# Mutating a nanobody against a bacterial glycosyltransferase

The target is a bacterial glycosyltransferase family 2 protein: MKTLTIFTPSYNRAYCLHKCYESLCKQSYKDFDWLIIDDGSTDNTKELVEKWCTRNNGFSIRYIYKNNGGLHTAYNAAIENIETELSMCIDSDDYVPDDGVEKILKFWHKYGSDEYAGIVGLD

The starting nanobody, numbered sequentially along its chain: EVQLVESGGGLVQAGGSLRLFCAASGFLLSDDSVAWLRQAPGKRREWVALIYQGDPIDYADSVKDRFTISRDNAKNTVSLQMNSLKPEDTAIYFCARYGDDDKDLWGQGTQVTVSS

A model of the two together, with the target as the first chain:
Amino acid sequence: MKTLTIFTPSYNRAYCLHKCYESLCKQSYKDFDWLIIDDGSTDNTKELVEKWCTRNNGFSIRYIYKNNGGLHTAYNAAIENIETELSMCIDSDDYVPDDGVEKILKFWHKYGSDEYAGIVGLD
Amino acid sequence: EVQLVESGGGLVQAGGSLRLFCAASGFLLSDDSVAWLRQAPGKRREWVALIYQGDPIDYADSVKDRFTISRDNAKNTVSLQMNSLKPEDTAIYFCARYGDDDKDLWGQGTQVTVSS
Repeated sequence: MKTLTIFTPSYNRAYCLHKCYESLCKQSYKDFDWLIIDDGSTDNTKELVEKWCTRNNGFSIRYIYKNNGGLHTAYNAAIENIETELSMCIDSDDYVPDDGVEKILKFWHKYGSDEYAGIVGLD
Repeated sequence: EVQLVESGGGLVQAGGSLRLFCAASGFLLSDDSVAWLRQAPGKRREWVALIYQGDPIDYADSVKDRFTISRDNAKNTVSLQMNSLKPEDTAIYFCARYGDDDKDLWGQGTQVTVSS
């Protein structure tokens, strides 16, 4: 099991979601998986994600479609489906710097073990 | 100034071909990711073709084997060759560039109209 789940609520973002995908492909450290919660898209989001799933990304991509309910319902659906030690939300129109995952995991391993109460799932 | 400009749109009969160009001015595309997107009347904007950094390529299933995206760094352009056009391909076509600087750039769009 990976240490981190990155989750992304998405609604009609097929036009820009690849920016997020590419940033995850560039990560220096791949101890994460990606969970996409599709909050009822009517564009071709699903088709795009399915193309990424056929590639060897170094991380797995999980796609969950639900009827549109707004951001909070997509967030709740993500939390219900995350079993990793850490989770982090990345918006569908955003990206992660090349060393972002590495820095988060180094911080968690250093401080999460010794001073656990001060760390709340990274967003 | 930094901009993207689409060109090559027009009116064409079903079964015909068009070639769209996405030209960058004020900066180099290099290996930046470029998307061709389209929006038909009353529809959501959708992706059509993507050329990623390092030049992997994806096509929407509706255009696969009919459209070809290509990069020409000598001309600082990305193009979309559209063959076997159908009335369903009628839309405004946009190019969008996603680079390492925090700016997403969009063209104004070029109209493609496919008549039966």

Every structure here is a prediction, and every effect on binding is judged from a computed interface rather than measured.

## CDR1 and CDR2

What happens when the nanobody takes p.Ala35Val and p.Pro56Asp together? Ala35 only grazes target His18, and Pro56 hardly reaches target Arg55. The pair ranks better and becomes the incumbent, the design that the next round builds on. Val35 now packs against His18, and Asp56 forms a salt bridge with Arg55. Either could account for the gain.

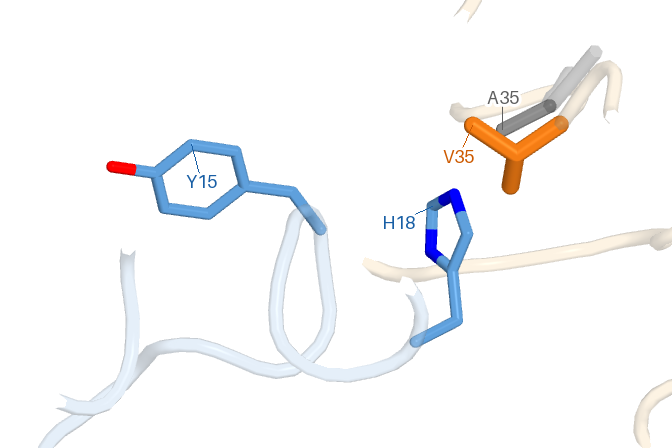
Position 35 in p.Ala35Val near Tyr15 and His18, with the old side chain gray, the new one orange and target residues blue. Here and below, any dashes link polar atoms that lie close in one sampled model; the text follows the consensus of the predictions, so the two can differ.

How do p.Tyr52Glu and p.Gln53Glu fare in CDR2? Tyr52 rests against target Tyr21, Glu22 and Arg55 and hydrogen-bonds to target Trp52, while Gln53 brushes target Glu22 and Lys26. The variant ranks far worse, with no reliable binding pose. Losing the ring and adding acids near Glu22 are both plausible causes.

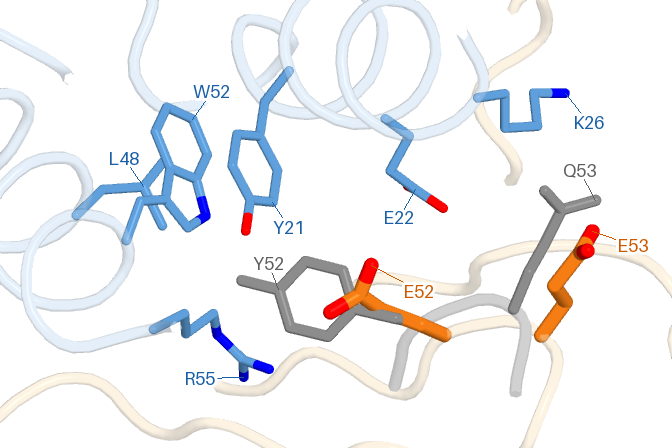
The p.Tyr52Glu and p.Gln53Glu variant, overlaid on the incumbent's pose, near target Tyr21, Glu22 and Lys26.

## CDR3

Does charge matter at position 100, where p.Asp100Lys replaces an aspartate paired with target Lys26? The ranking is essentially unchanged, so the incumbent stays. The lysine barely reaches Lys26 and target Tyr95, suggesting that the salt bridge contributes little.

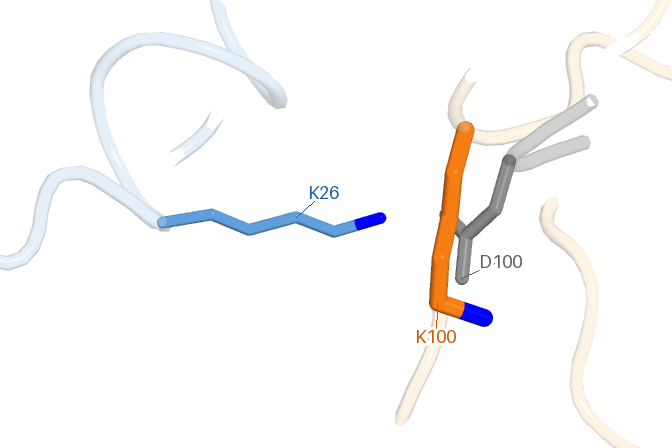
The p.Asp100Lys site beside target Lys26.

What about p.Tyr98Asp? Tyr98 packs against target Cys16, His18 and Lys19 and hydrogen-bonds to the backbone of target Tyr15. The mutation is computed to be unfavorable. Aspartate gives up those contacts and sits near target Glu22, where like charges probably repel.

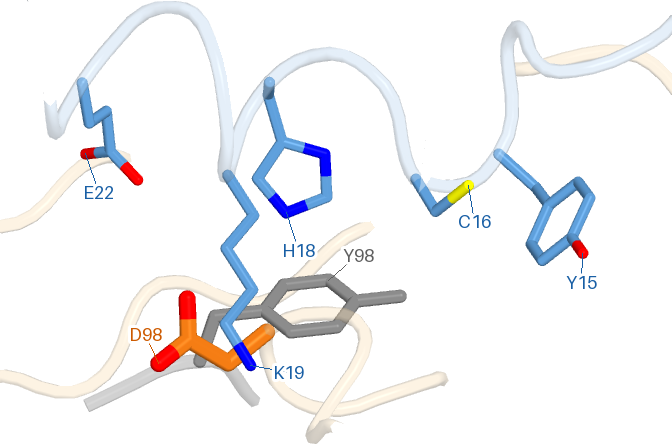
Position 98 in p.Tyr98Asp, with target Tyr15, His18, Lys19 and Glu22.

## Positions 52 and 98

What does p.Tyr52Glu do alone, replacing the ring that lies against target Tyr21, Glu22 and Arg55? The modelled interface deteriorates sharply, and no dependable pose emerges. This mutation is therefore enough to explain the earlier pair's result.

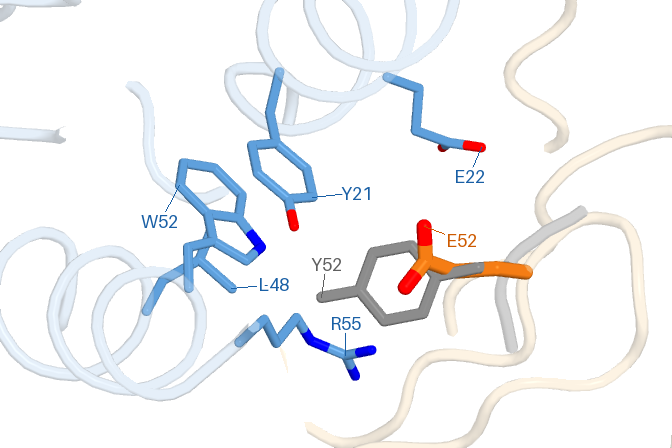
The p.Tyr52Glu variant, overlaid on the incumbent's pose, near target Tyr21, Glu22 and Trp52.

And p.Tyr98Gly, which removes the side chain lying along target Cys16, His18 and Lys19? It ranks level with the incumbent and is set aside. Glycine makes only faint contact with His18 and Lys19. Tyrosine thus seems dispensable, and aspartate's penalty probably comes from its charge more than from the missing ring.

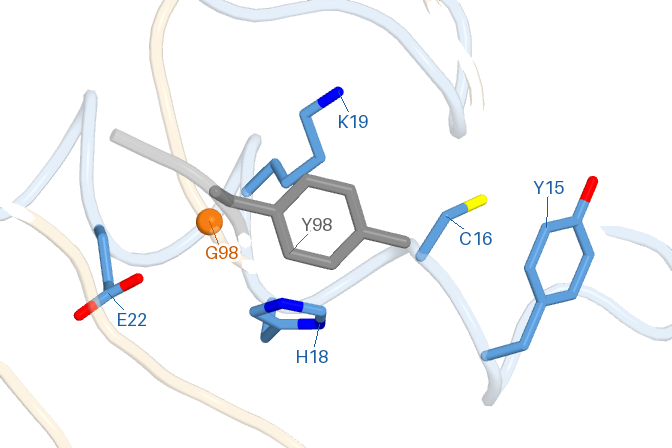
The p.Tyr98Gly site with target Cys16, His18 and Lys19.

How does the binder respond to p.Tyr52Val with p.Asp102Leu? Tyr52 supplies its packing and its hydrogen bond to target Trp52, while Asp102 pairs with target Lys19 and touches target Tyr95. The combination is computed to be strongly unfavorable, and the complex cannot be placed with confidence. Valine may be too short to replace the ring, though Leu102 could share the blame.

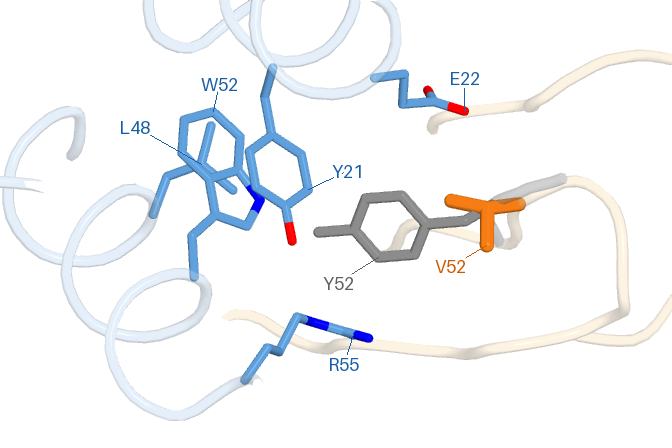
The p.Tyr52Val site, overlaid on the incumbent's pose, near target Tyr21, Glu22 and Trp52.

Can another ring, through p.Tyr52His, take tyrosine's place against target Tyr21, Glu22, Trp52 and Arg55? This variant ranks far worse. Histidine packs against the first three and hydrogen-bonds to Glu22 and Arg55, but the hydrogen bond to Trp52 disappears, and binder Tyr98 loses its packing on target Cys16 and His18. Tyrosine's greater reach and its hydroxyl may be what this site needs.

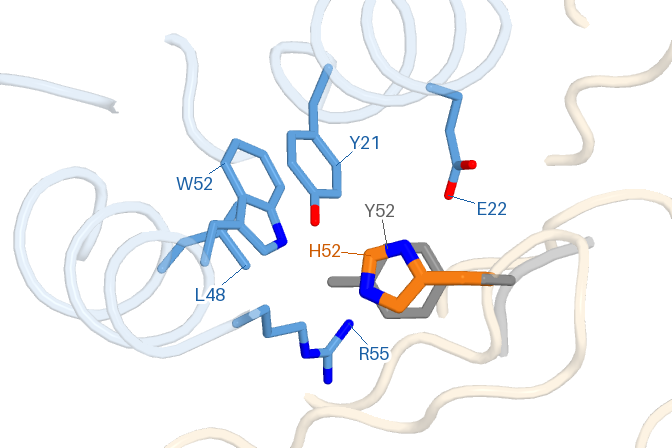
Position 52 in p.Tyr52His among target Tyr21, Glu22, Trp52 and Arg55.

What does p.Tyr98Ile do to the contacts with target Tyr15, Cys16, His18 and Lys19? The modelled interface improves, and Ile98 joins the incumbent. Isoleucine packs against each of those residues, although tyrosine's hydrogen bond goes, as does binder Asp104's salt bridge with Lys19. A compact, branched hydrophobic side chain apparently fits this patch better than a long ring.

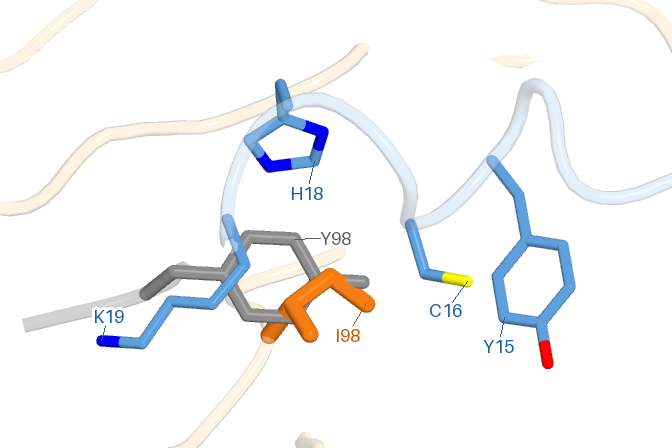
The p.Tyr98Ile site with target Tyr15, Cys16, His18 and Lys19.

## Along CDR2

How does p.Tyr59Asn affect a residue whose backbone hydrogen-bonds to target Lys51? The ranking holds steady, and Tyr59 stays. Asparagine keeps the same bond, as expected for a contact that needs no particular side chain.

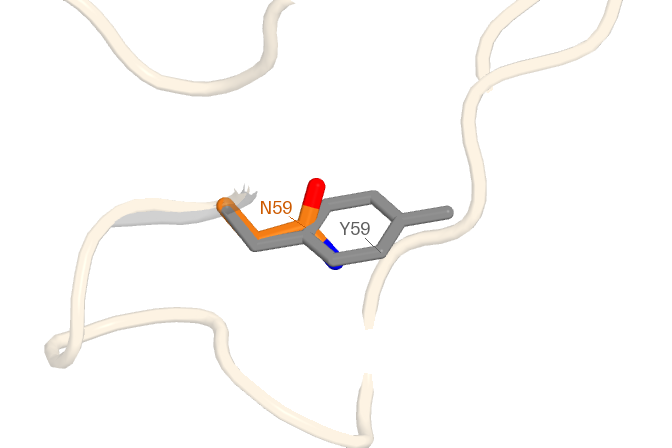
Close-up of p.Tyr59Asn, with no target residue near enough to draw.

What follows when p.Asp56Met removes the acid paired with target Arg55? The mutation is computed to be neutral and is not kept. Methionine packs against Arg55 instead, so either that compensates or the salt bridge is worth little.

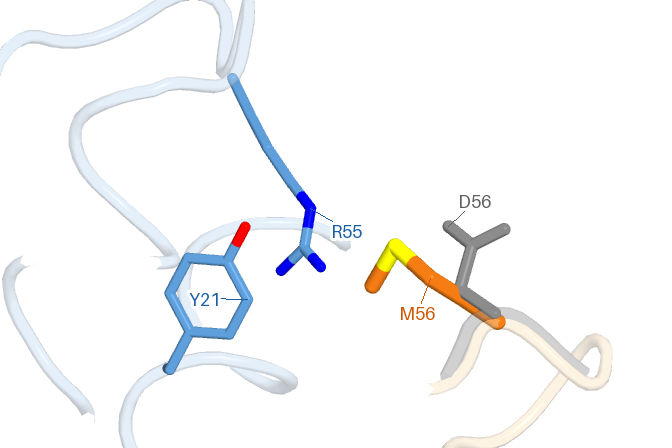
The p.Asp56Met site near target Tyr21 and Arg55.

And p.Gln53His? In the current incumbent, Gln53 hydrogen-bonds to target Lys26 and, through its backbone, to target Glu22. The modelled interface neither improves nor deteriorates, leaving glutamine in place. Histidine retains only the backbone bond, so the link to Lys26 looks optional.

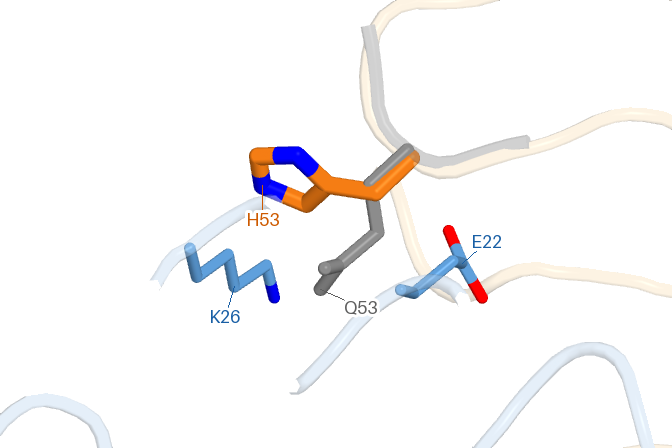
Position 53 in p.Gln53His, with target Glu22 and Lys26.

## Across the three loops

What happens with p.Ser33Tyr, at a CDR1 serine that hydrogen-bonds to target Glu22? It ranks far below the incumbent and yields no trustworthy pose. There is probably too little room for a large ring against the target helix.

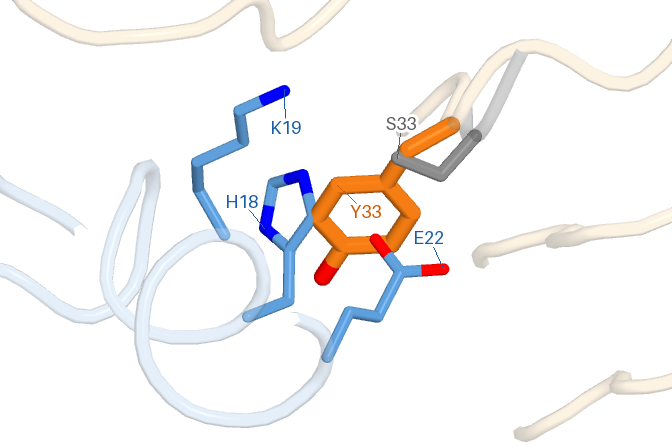
The p.Ser33Tyr variant, overlaid on the incumbent's pose, near target His18, Lys19 and Glu22.

How do the aromatic mutations p.Asp56Phe and p.Asp100Tyr fare together? Asp56 pairs with target Arg55, while Asp100 now pairs with target Lys19 and touches target Tyr95. The modelled interface deteriorates badly. Both rings pack against the same partners, without the salt bridges. Since each aspartate has been replaced before at no cost, the contacts do not readily explain so large a drop.

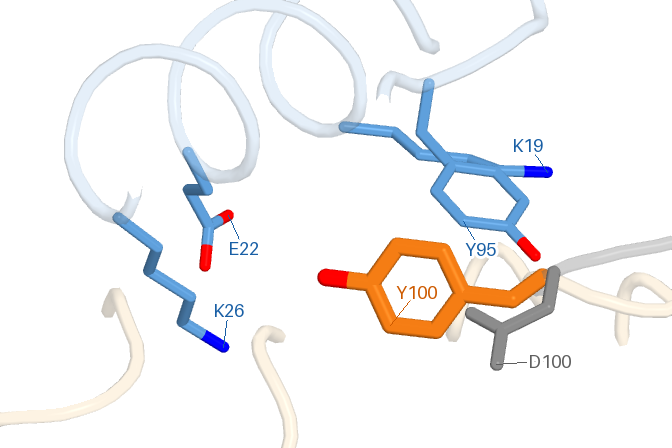
The p.Asp100Tyr site with target Lys19, Glu22, Lys26 and Tyr95.

What if p.Asp100Tyr comes with p.Ile98Asn instead? These replace the acid paired with target Lys19 and the isoleucine packed along target Tyr15, Cys16, His18 and Lys19. The variant ranks worse. Asn98 hydrogen-bonds to His18 and still touches Lys19 but loses Tyr15 and Cys16, while Tyr100 only skims target Lys26 and Tyr95. Reduced hydrophobic packing is a plausible cause, though neither mutation is tested alone.

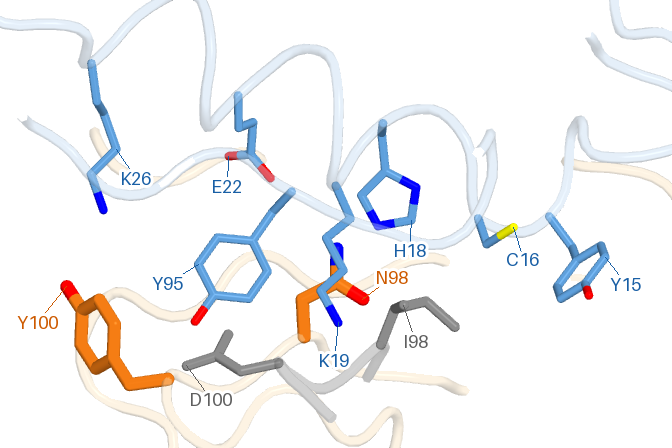
The p.Ile98Asn and p.Asp100Tyr sites near target Tyr15, His18, Lys19 and Tyr95.

Does a positive charge from p.Tyr59Arg matter where the backbone bonds to target Lys51? The ranking hardly moves, and the incumbent stands. The backbone bond again survives, suggesting that this side chain has little role.

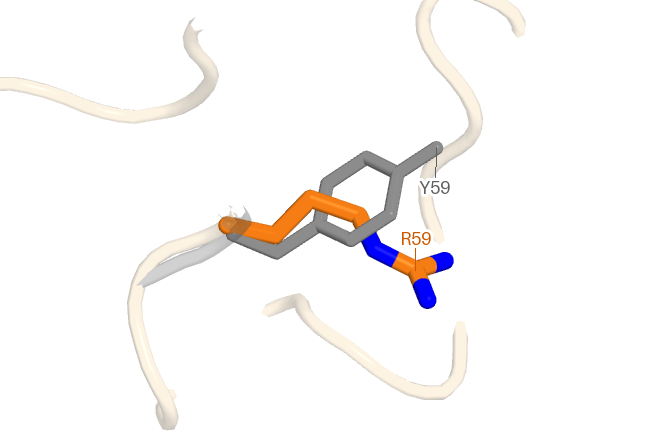
Close-up of p.Tyr59Arg, with no target residue close enough to show.

What comes of p.Ser33Gln with p.Tyr52Phe? Ser33 hydrogen-bonds to target Glu22, and Tyr52 packs on target Tyr21 and Glu22 while bonding to target Trp52. The pair is computed to be highly unfavorable, with no convincing pose. Glutamine adds bulk and phenylalanine lacks the hydroxyl, and either might be responsible.

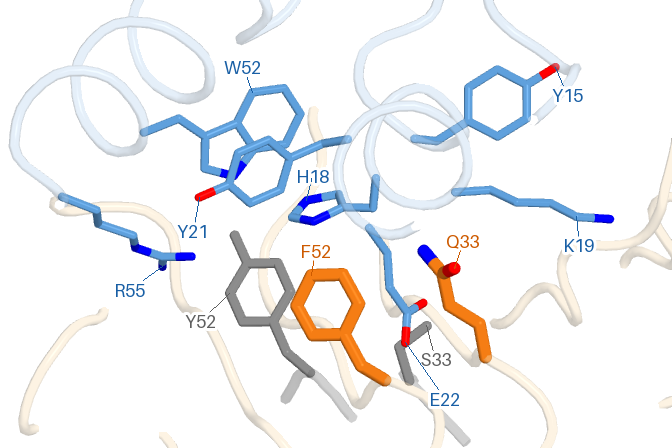
The p.Ser33Gln and p.Tyr52Phe sites near target His18, Tyr21, Glu22 and Trp52.

How does p.Asp100Arg compare with the aspartate that contacts target Lys19 and Tyr95? It ranks better, and Arg100 enters the incumbent. Arginine packs on Tyr95 and forms a salt bridge with target Asp98, despite lying near positively charged target Lys26. Binder Asp101 also gains a hydrogen bond to Tyr95. Lysine, tried in an earlier background, made no such bridge, so arginine's reach and broad guanidinium group may matter more than charge alone.

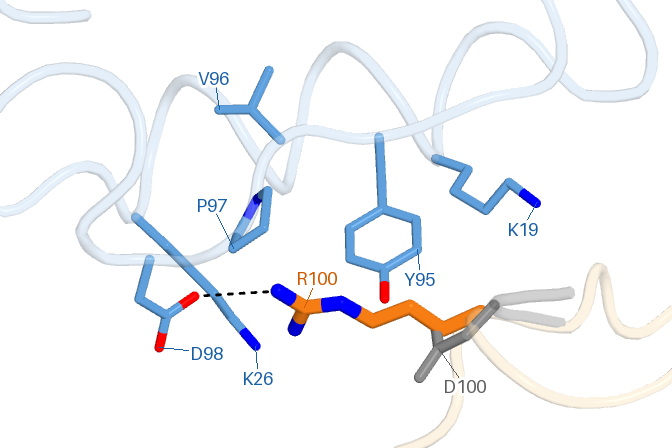
Position 100 in p.Asp100Arg, with target Lys26, Tyr95 and Asp98.

What does p.Asp58Lys do to a CDR2 residue that packs on target Lys51 and forms a salt bridge with target Arg55? The variant ranks far worse, and its pose is too uncertain to interpret. A lysine between these basic residues probably turns attraction into repulsion.

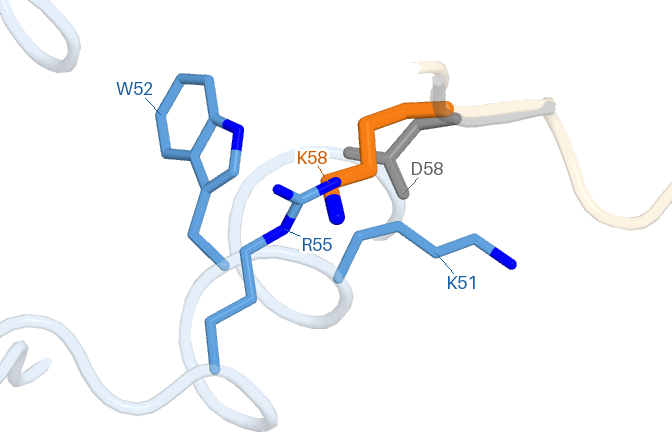
The p.Asp58Lys variant, overlaid on the incumbent's pose, near target Lys51, Trp52 and Arg55.

## The whole interface

The best design carries p.Ala35Val, p.Pro56Asp, p.Tyr98Ile and p.Asp100Arg. It ranks far better than the start, and its predicted interface is confident.

Its sequence: EVQLVESGGGLVQAGGSLRLFCAASGFLLSDDSVVWLRQAPGKRREWVALIYQGDDIDYADSVKDRFTISRDNAKNTVSLQMNSLKPEDTAIYFCARIGRDDKDLWGQGTQVTVSS

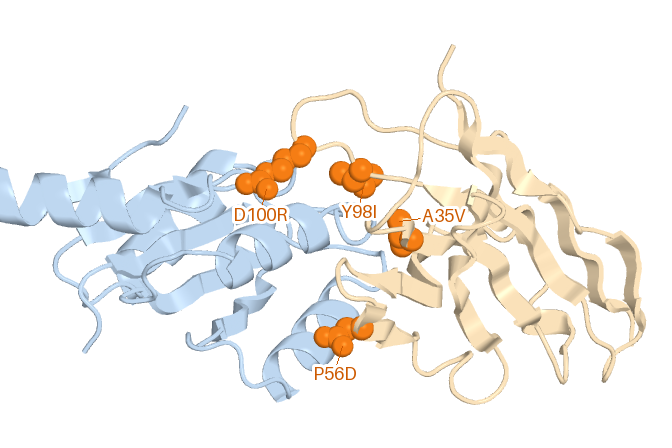
The final complex, with the target pale blue, the binder pale orange and the mutated side chains as orange spheres.

The predictions favor keeping the binder's Tyr52 against target Tyr21, Glu22 and Trp52, a small hydrogen-bonding Ser33 beside target Glu22, and an acidic Asp58 by target Lys51 and Arg55. They also favor branched hydrophobic packing from Ile98 along target Tyr15 to Lys19, and Arg100 reaching target Tyr95 and Asp98. Val35 and Asp56 are supported only as a pair.

In the framework, binder Leu37 and Trp106 cover target Tyr15, and binder Trp47 lies against target Asn44, Glu47, Leu48 and Lys51, though no round tests them. Binder positions 53 and 59 look tolerant, and 56 accepts methionine.

The modelled interface argues against replacing Tyr52, adding bulk at 33, placing an acid at 98 or a positive charge at 58, and combining aromatic residues at 56 and 100.